# Side-chain replacements in a minibinder against a redoxin domain-containing protein

The target is a redoxin domain-containing protein from Alphaproteobacteria.

Target sequence: MVSGTPQSSYIVVDGISLPLNRTPPTPGAVVVGPQRGPRVVLTMPTFDGYDPLPAQSFSEAAEVSSQSWLCLAVSLDYPPIREAWGETAGWLAPAVDFADFKEQFGVFAPRLGLLVPALFVIDTSDRLLYCEVVNALDAKVDFNAAREVLLG

Starting binder, the first baseline: SVEEDIRELLEQLARLVKTLRRLAMKQLEVRRAKGDASPEVLEYIIRSLAQIIANLTKMYAEDIAEAIAEGGKGTREERRARRLERWARRAR

Predicted starting complex, target first:
Amino acid sequence: MVSGTPQSSYIVVDGISLPLNRTPPTPGAVVVGPQRGPRVVLTMPTFDGYDPLPAQSFSEAAEVSSQSWLCLAVSLDYPPIREAWGETAGWLAPAVDFADFKEQFGVFAPRLGLLVPALFVIDTSDRLLYCEVVNALDAKVDFNAAREVLLG
Amino acid sequence: SVEEDIRELLEQLARLVKTLRRLAMKQLEVRRAKGDASPEVLEYIIRSLAQIIANLTKMYAEDIAEAIAEGGKGTREERRARRLERWARRAR
Repeated sequence: MVSGTPQSSYIVVDGISLPLNRTPPTPGAVVVGPQRGPRVVLTMPTFDGYDPLPAQSFSEAAEVSSQSWLCLAVSLDYPPIREAWGETAGWLAPAVDFADFKEQFGVFAPRLGLLVPALFVIDTSDRLLYCEVVNALDAKVDFNAAREVLLG
Repeated sequence: SVEEDIRELLEQLARLVKTLRRLAMKQLEVRRAKGDASPEVLEYIIRSLAQIIANLTKMYAEDIAEAIAEGGKGTREERRARRLERWARRAR
């Protein structure tokens, strides 16, 4: 079963459309990285000042699910910023191979040098089950829809 | 015209810089409120912002040079469409 949100290959900042490095993948696609196994990947331009409570509720649900879902936080932040947020939210904040990551996930805006807010759910076979890419820097992903996929 | 295109590009640059500065200021405000102002972290935030702005300025300078070279040919909408297509191609 695959589901997802319509994809955008641009981010809009103050009325200016800036391209992403590629069109993000849609559910059903094969997406490799940043780690193996069933995983949820959250991208943000920065985690500093991002409310950890919705993500914490999500990671707690993932922990008690029937699979060993990894919750992974990815940004181009200075690593201690991302790591501190991850500690609070219960998400891992691994170093990623950025070249590989941007080619697989398509959530990098080259003109800004930032990742856009996005949420991916990927199964053990590297199949994308859920994708939400938010086309505004200050908008938030919706963990509720992803939680349904995680629990289903 | 060329002059219209240059003005538009400079206005976009200014708006993007303002947005990026606001993002960085939010980070600094959060840390000040928490009393967590490690000099190393603050330096990285500022240096990262400076690097992003420098790269953005370089890209817009290239866009301005291209607008000058094109000489204002076509309608304003046609010129914007060509620029957006170039941006998308280069983003890959």

All structures and binding outcomes here are computed predictions, untested by experiment.

## Mutant 1: L16F, I45V, W87F

This mutant is predicted to bind much more weakly than the baseline. Originally, binder L16 (helix 1) nestles against the target's hydrophobic V13, I16 and L18, while I45 (helix 2) grazes target D48 and W87 (helix 3) covers target P19 and R111. The mutant cannot be placed reliably, so its contacts are unknown. Phenylalanine may be too bulky at position 16.

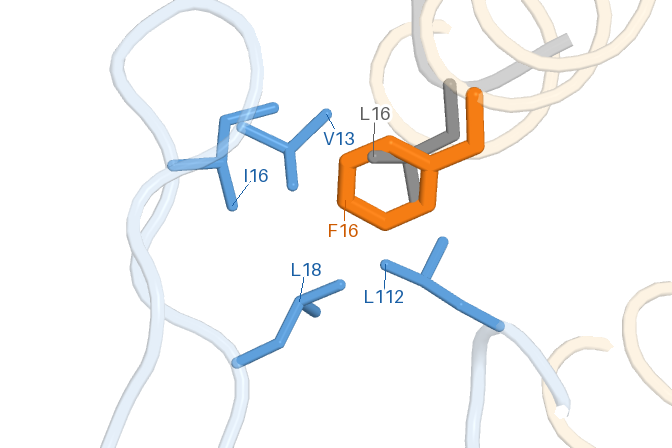
L16F beside target V13, I16 and L18, with the old side chain gray, the new one orange and target residues blue. Throughout, dashed lines are the polar contacts of just the one model drawn; only those that persist from model to model count as bonds in the text.

## Mutant 2: R31K, W87D

Predicted affinity decreases sharply. On helix 1, lysine preserves R31's salt bridge to target D48. Binder D87 still touches target P19 and adds a salt bridge to R111, but an ion pair is probably poor compensation for tryptophan's broad nonpolar face.

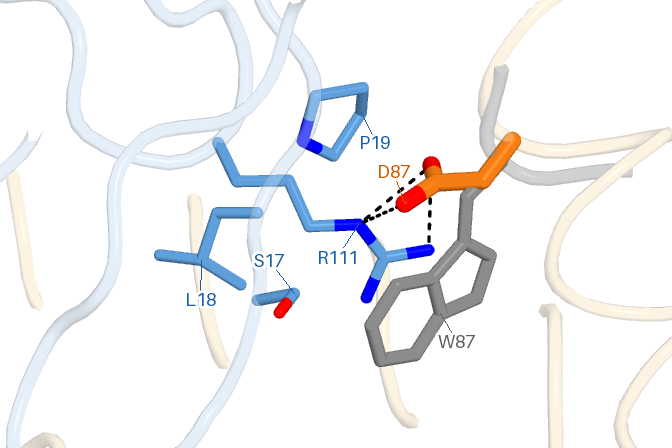
W87D beside target P19 and R111.

## Mutant 3: Q12W, V41F

The pair is predicted to bind far more weakly. W12 (helix 1) meets target I16 as glutamine did, and F41 (helix 2) keeps valine's contact with target Y78 while reaching I81. Binder L23 leaves target T46, but these contacts hardly explain so large a loss.

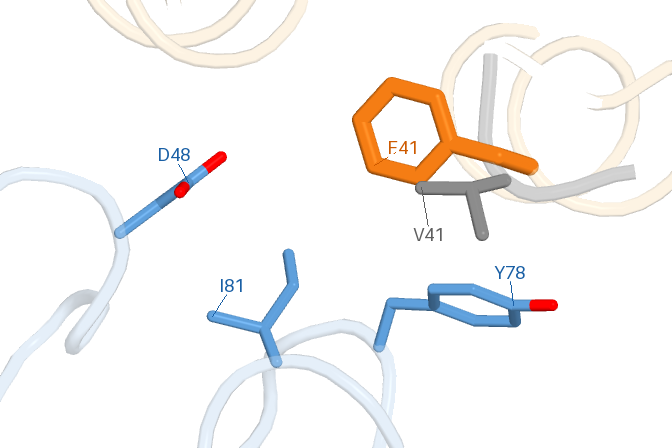
V41F near target D48, Y78 and I81.

## Mutant 4: Q12N, L20Y, R92N

The result is a large decrease in predicted affinity. On helix 1, Y20 retains leucine's contact with target L112, hydrogen-bonds to its backbone and reaches L114. N12 and the terminal N92 keep their predecessors' contacts. However, binder L23 and Q27 stop resting against target T46, and binder L56 leaves target R111. The larger ring may disturb how the helices sit.

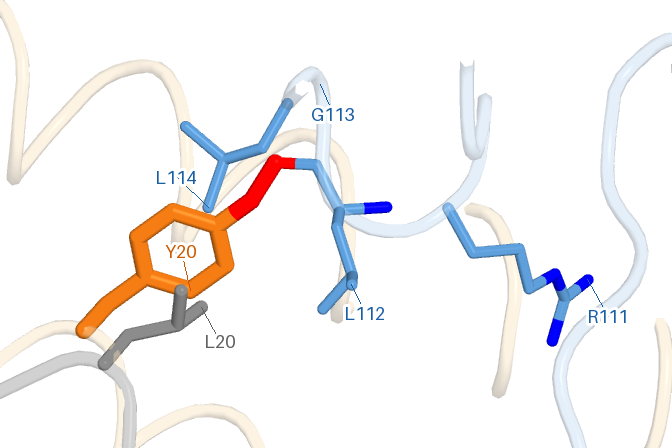
L20Y beside target L112 and L114.

## Mutant 5: L16D, Q27M, R92K

Modelled binding is much weaker, and no dependable arrangement of the complex emerges. Aspartate puts a charge where L16 met a hydrophobic patch, and methionine cannot reproduce the hydrogen bond from Q27 (helix 1) to target T46. Either could be costly, whereas R92 only skimmed target N21.

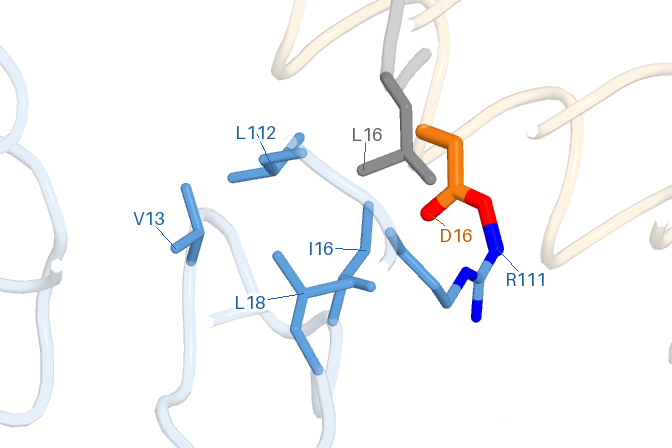
L16D near target V13, I16 and L18.

## Mutant 6: T19V, V30T, Y44W

This mutant is predicted to bind more tightly and becomes the baseline. On helix 2, Y44 lay against target Y78, and the larger tryptophan spans both D77 and Y78. On helix 1, V19 and T30 preserve contacts with target V13 and G49, respectively. The wider ring may help, though its contribution is not isolated.

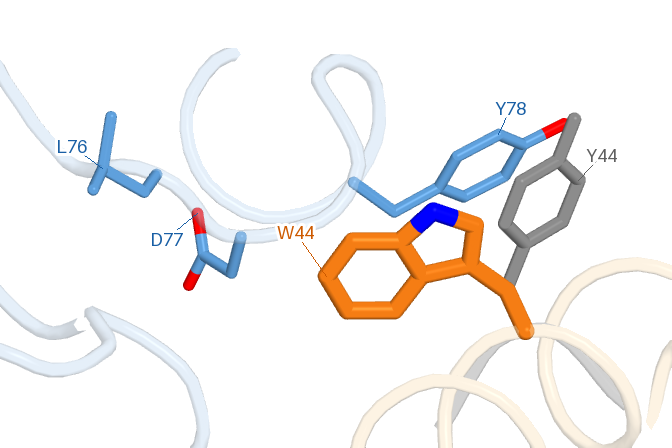
Y44W beside target L76, D77 and Y78.

## Mutant 7: K26Q, I52R

Predicted affinity increases, and both replacements join the baseline. I52 (helix 2) touched only target L114. Arginine lies along L112, G113 and L114 and hydrogen-bonds to the backbone of the first two. A long side chain tipped with hydrogen-bond donors plausibly suits this loop's carbonyls. Q26 (helix 1) brushes target D48, where lysine made no lasting contact.

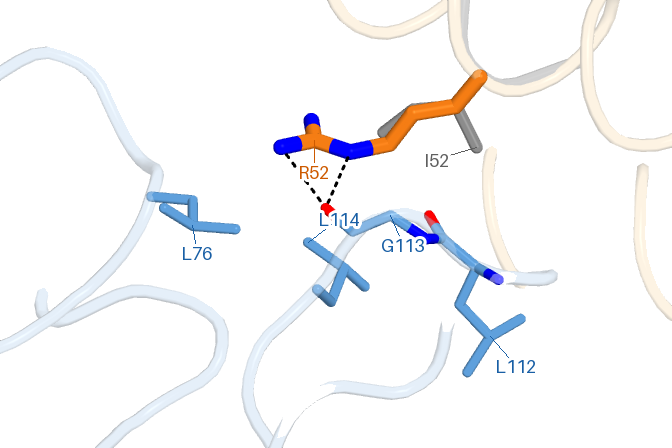
I52R beside target L112, G113 and L114.

## Mutant 8: R31Q, Y60F, A88V

Tighter binding is predicted, so all three replacements are carried forward. Q31 exchanges the salt bridge with target D48 for a hydrogen bond and close contact. V88 (helix 3) settles against target P19, which alanine scarcely reached, while position 60 (helix 2) stays peripheral. Binder Q27 and T30 gain hydrogen bonds to target D77 and the G49 backbone, respectively, so the benefit may be spread over several sites.

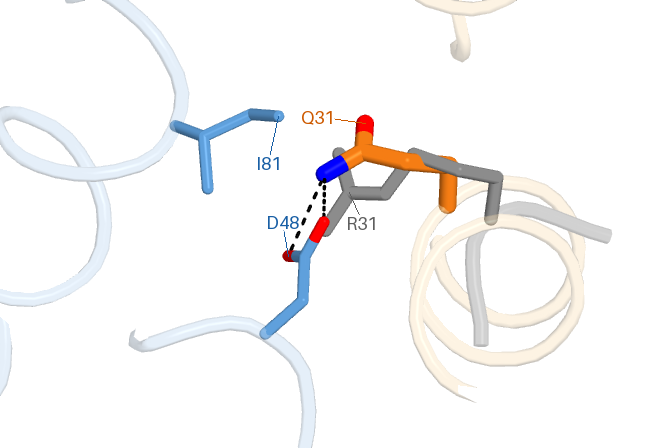
R31Q near target D48 and I81.

## Mutant 9: R52E, M59F, A91S

This combination is predicted to bind more weakly. E52 loses arginine's hydrogen bond to the target G113 backbone and hardly reaches the loop. Glutamate cannot donate to a carbonyl, a likely reason for the decrease. F59 (helix 2) still meets target P110 and R111, and S91 (helix 3) still meets P110.

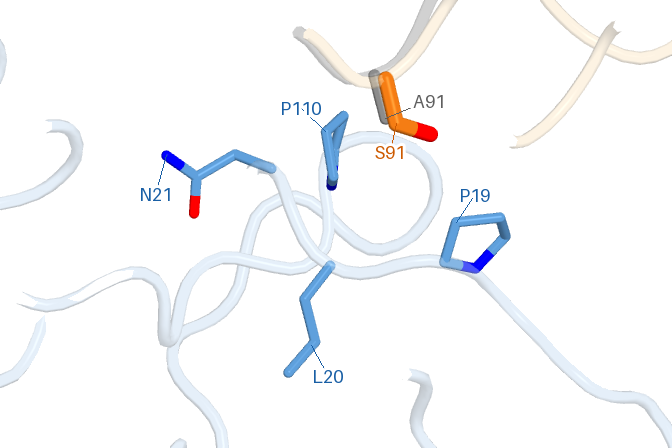
A91S near target P19, N21 and P110.

## Mutant 10: W44F, F60P

Predicted affinity falls steeply. F44 keeps target Y78 but gives up D77, and P60 loses a marginal contact with target R111. Proline lacks the backbone NH that a helix uses for hydrogen bonding, so it may distort helix 2 even from a peripheral position.

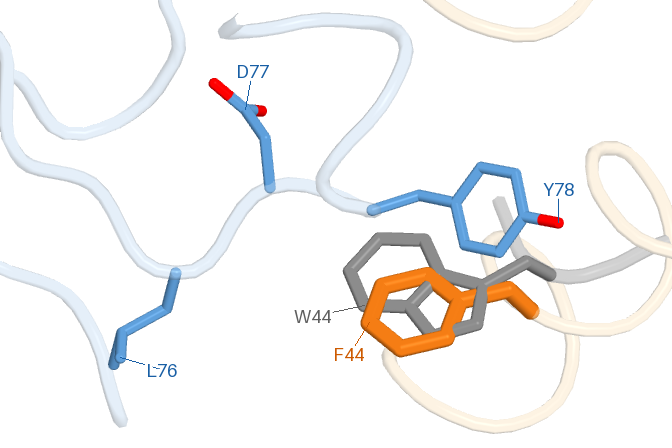
W44F beside target D77 and Y78.

## Mutant 11: R15F, Q26R, R52Y

The mutant is expected to bind far more weakly. Each replacement removes a hydrogen bond to the target backbone: R15 (helix 1) bonded to D14, Q26 to D48 and R52 to G113. The new side chains stay near those residues, with Y52 still lying against target G113 and L114. Losing the bonds together may be what hurts.

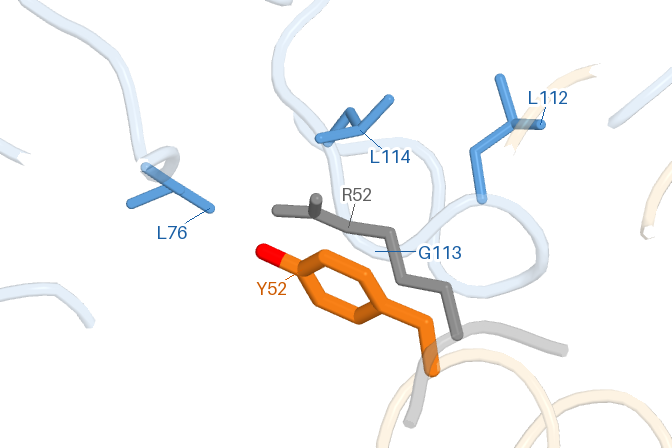
R52Y beside target G113 and L114.

## Mutant 12: D63E, V88P, R92K

Computed affinity decreases greatly. E63 (helix 2) maintains the salt bridge to target R111, and K92 gives up only faint contacts with target N21 and R22. P88 is the likeliest cause, since it largely withdraws from target P19 and may disrupt helix 3 beside binder W87.

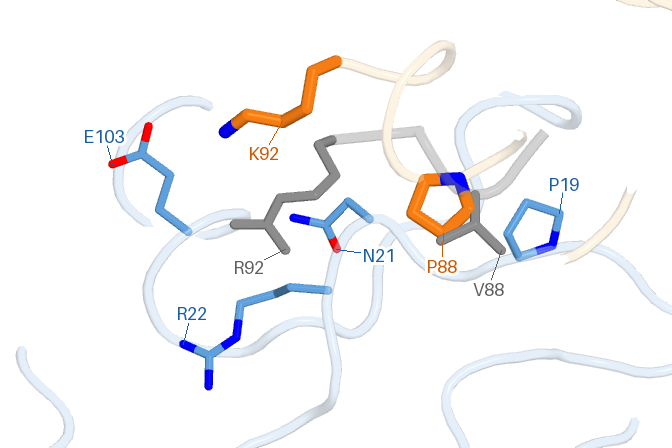
V88P and R92K near target P19, N21 and R22.

## Mutant 13: Q26F, W44H, M59N

Predicted affinity is about unchanged, and the baseline stays. F26 trades the hydrogen bond to target D48 for contact with G49. H44 keeps target Y78 without D77, and N59 keeps target R111 without P110. A new hydrogen bond from binder Q27 to target D48 may compensate. Since losing the D77 contact is tolerated here, proline looks the stronger suspect in mutant 10.

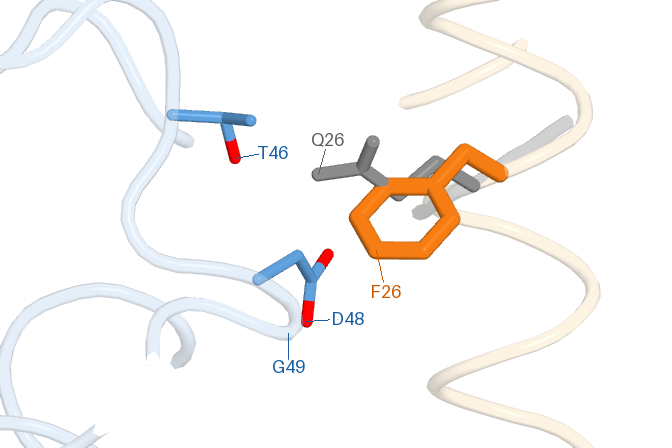
Q26F near target T46, D48 and G49.

## Mutant 14: V19A, Q31K, A91G

This mutant is predicted to bind about as tightly as the baseline and is not kept. The smaller A19 and G91 retain only slight contact with target V13 and P110, respectively. K31 replaces glutamine's hydrogen bond to target D48 with a salt bridge and also reaches I81, perhaps offsetting those losses. Lysine's acceptability here points toward W87D as the problem in mutant 2.

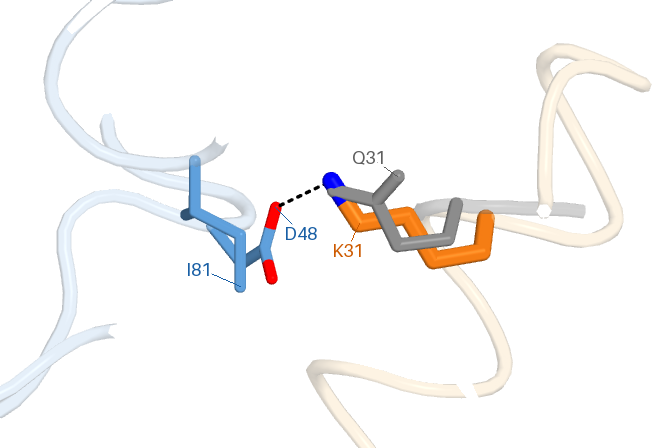
Q31K beside target D48 and I81.

## Mutant 15: R15L, R92K

Modelled affinity holds level, leaving the baseline in place. L15 stays against target I16 but loses arginine's hydrogen bond to D14, so that bond appears dispensable. K92, like arginine, only skims target N21, which suggests it contributes little to the decreases in mutants 5 and 12.

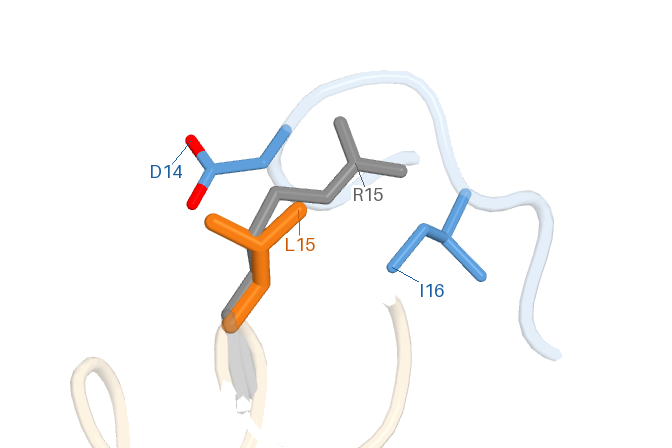
R15L beside target D14 and I16.

## Mutant 16: R15K, V19I, E40L

No appreciable change in affinity is predicted, and the replacements are not adopted. K15 touches target D14 and I16 without arginine's hydrogen bond, and I19 meets target V13 as valine did. Position 40 (helix 2) remains at the fringe of target Y78, whether charged or nonpolar.

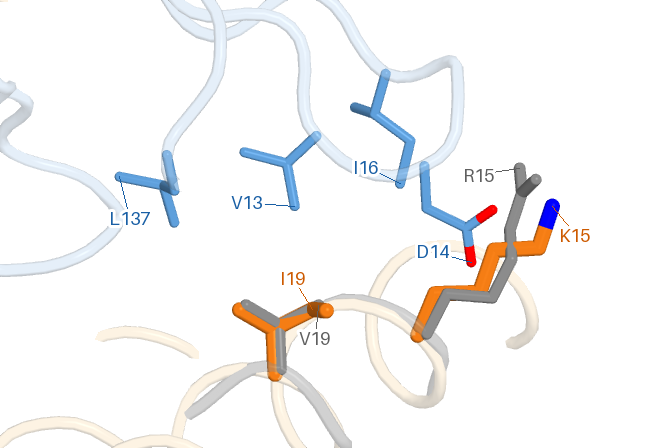
R15K and V19I near target V13, D14 and I16.

## The final design

The best design is mutant 8, which carries T19V, K26Q, V30T, R31Q, Y44W, I52R, Y60F and A88V. It is predicted to bind much more tightly than the starting binder, and its interface is modelled with confidence.

Final sequence: SVEEDIRELLEQLARLVKVLRRLAMQQLETQRAKGDASPEVLEWIIRSLAQRIANLTKMFAEDIAEAIAEGGKGTREERRARRLERWVRRAR

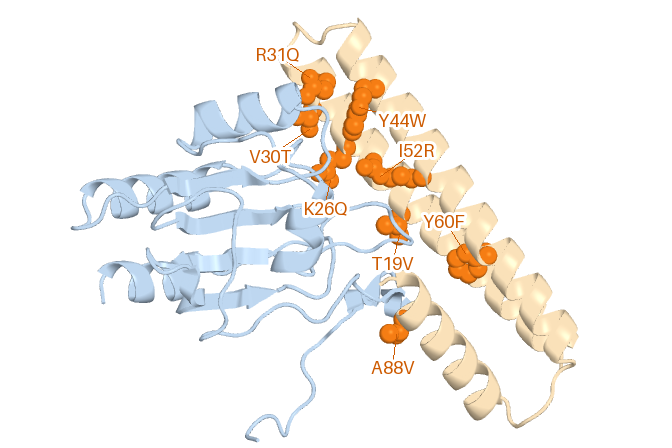
The final complex, with the target pale blue, the binder pale orange and side chains that differ from the start as orange spheres.

## What the predictions favor

Because replacements always come in groups, these preferences are inferences.

On binder helix 1, the predictions favor leucine at 16 against target V13, I16 and L18, and leucine at 20 against target L112. Farther along, polar Q27, T30 and Q31 supply hydrogen bonds around target T46, D48, G49 and D77, with lysine also acceptable at 31. Binder positions 15, 19 and 26 allow some variety.

On helix 2, they favor a ring such as tryptophan or histidine at 44 against target Y78, and arginine at 52 to reach the target backbone around G113. An acidic residue at 63 pairs with target R111. On helix 3, tryptophan at 87 and valine at 88 provide nonpolar cover for target P19.

The predictions argue against proline within the helices, acidic residues at binder positions 16, 52 and 87, and swapping R52 for tyrosine. Larger aromatics at 12, 16, 20 and 41 also deserve caution, since each appears only in a mutant predicted to bind much more weakly, even when the ring adds local contacts.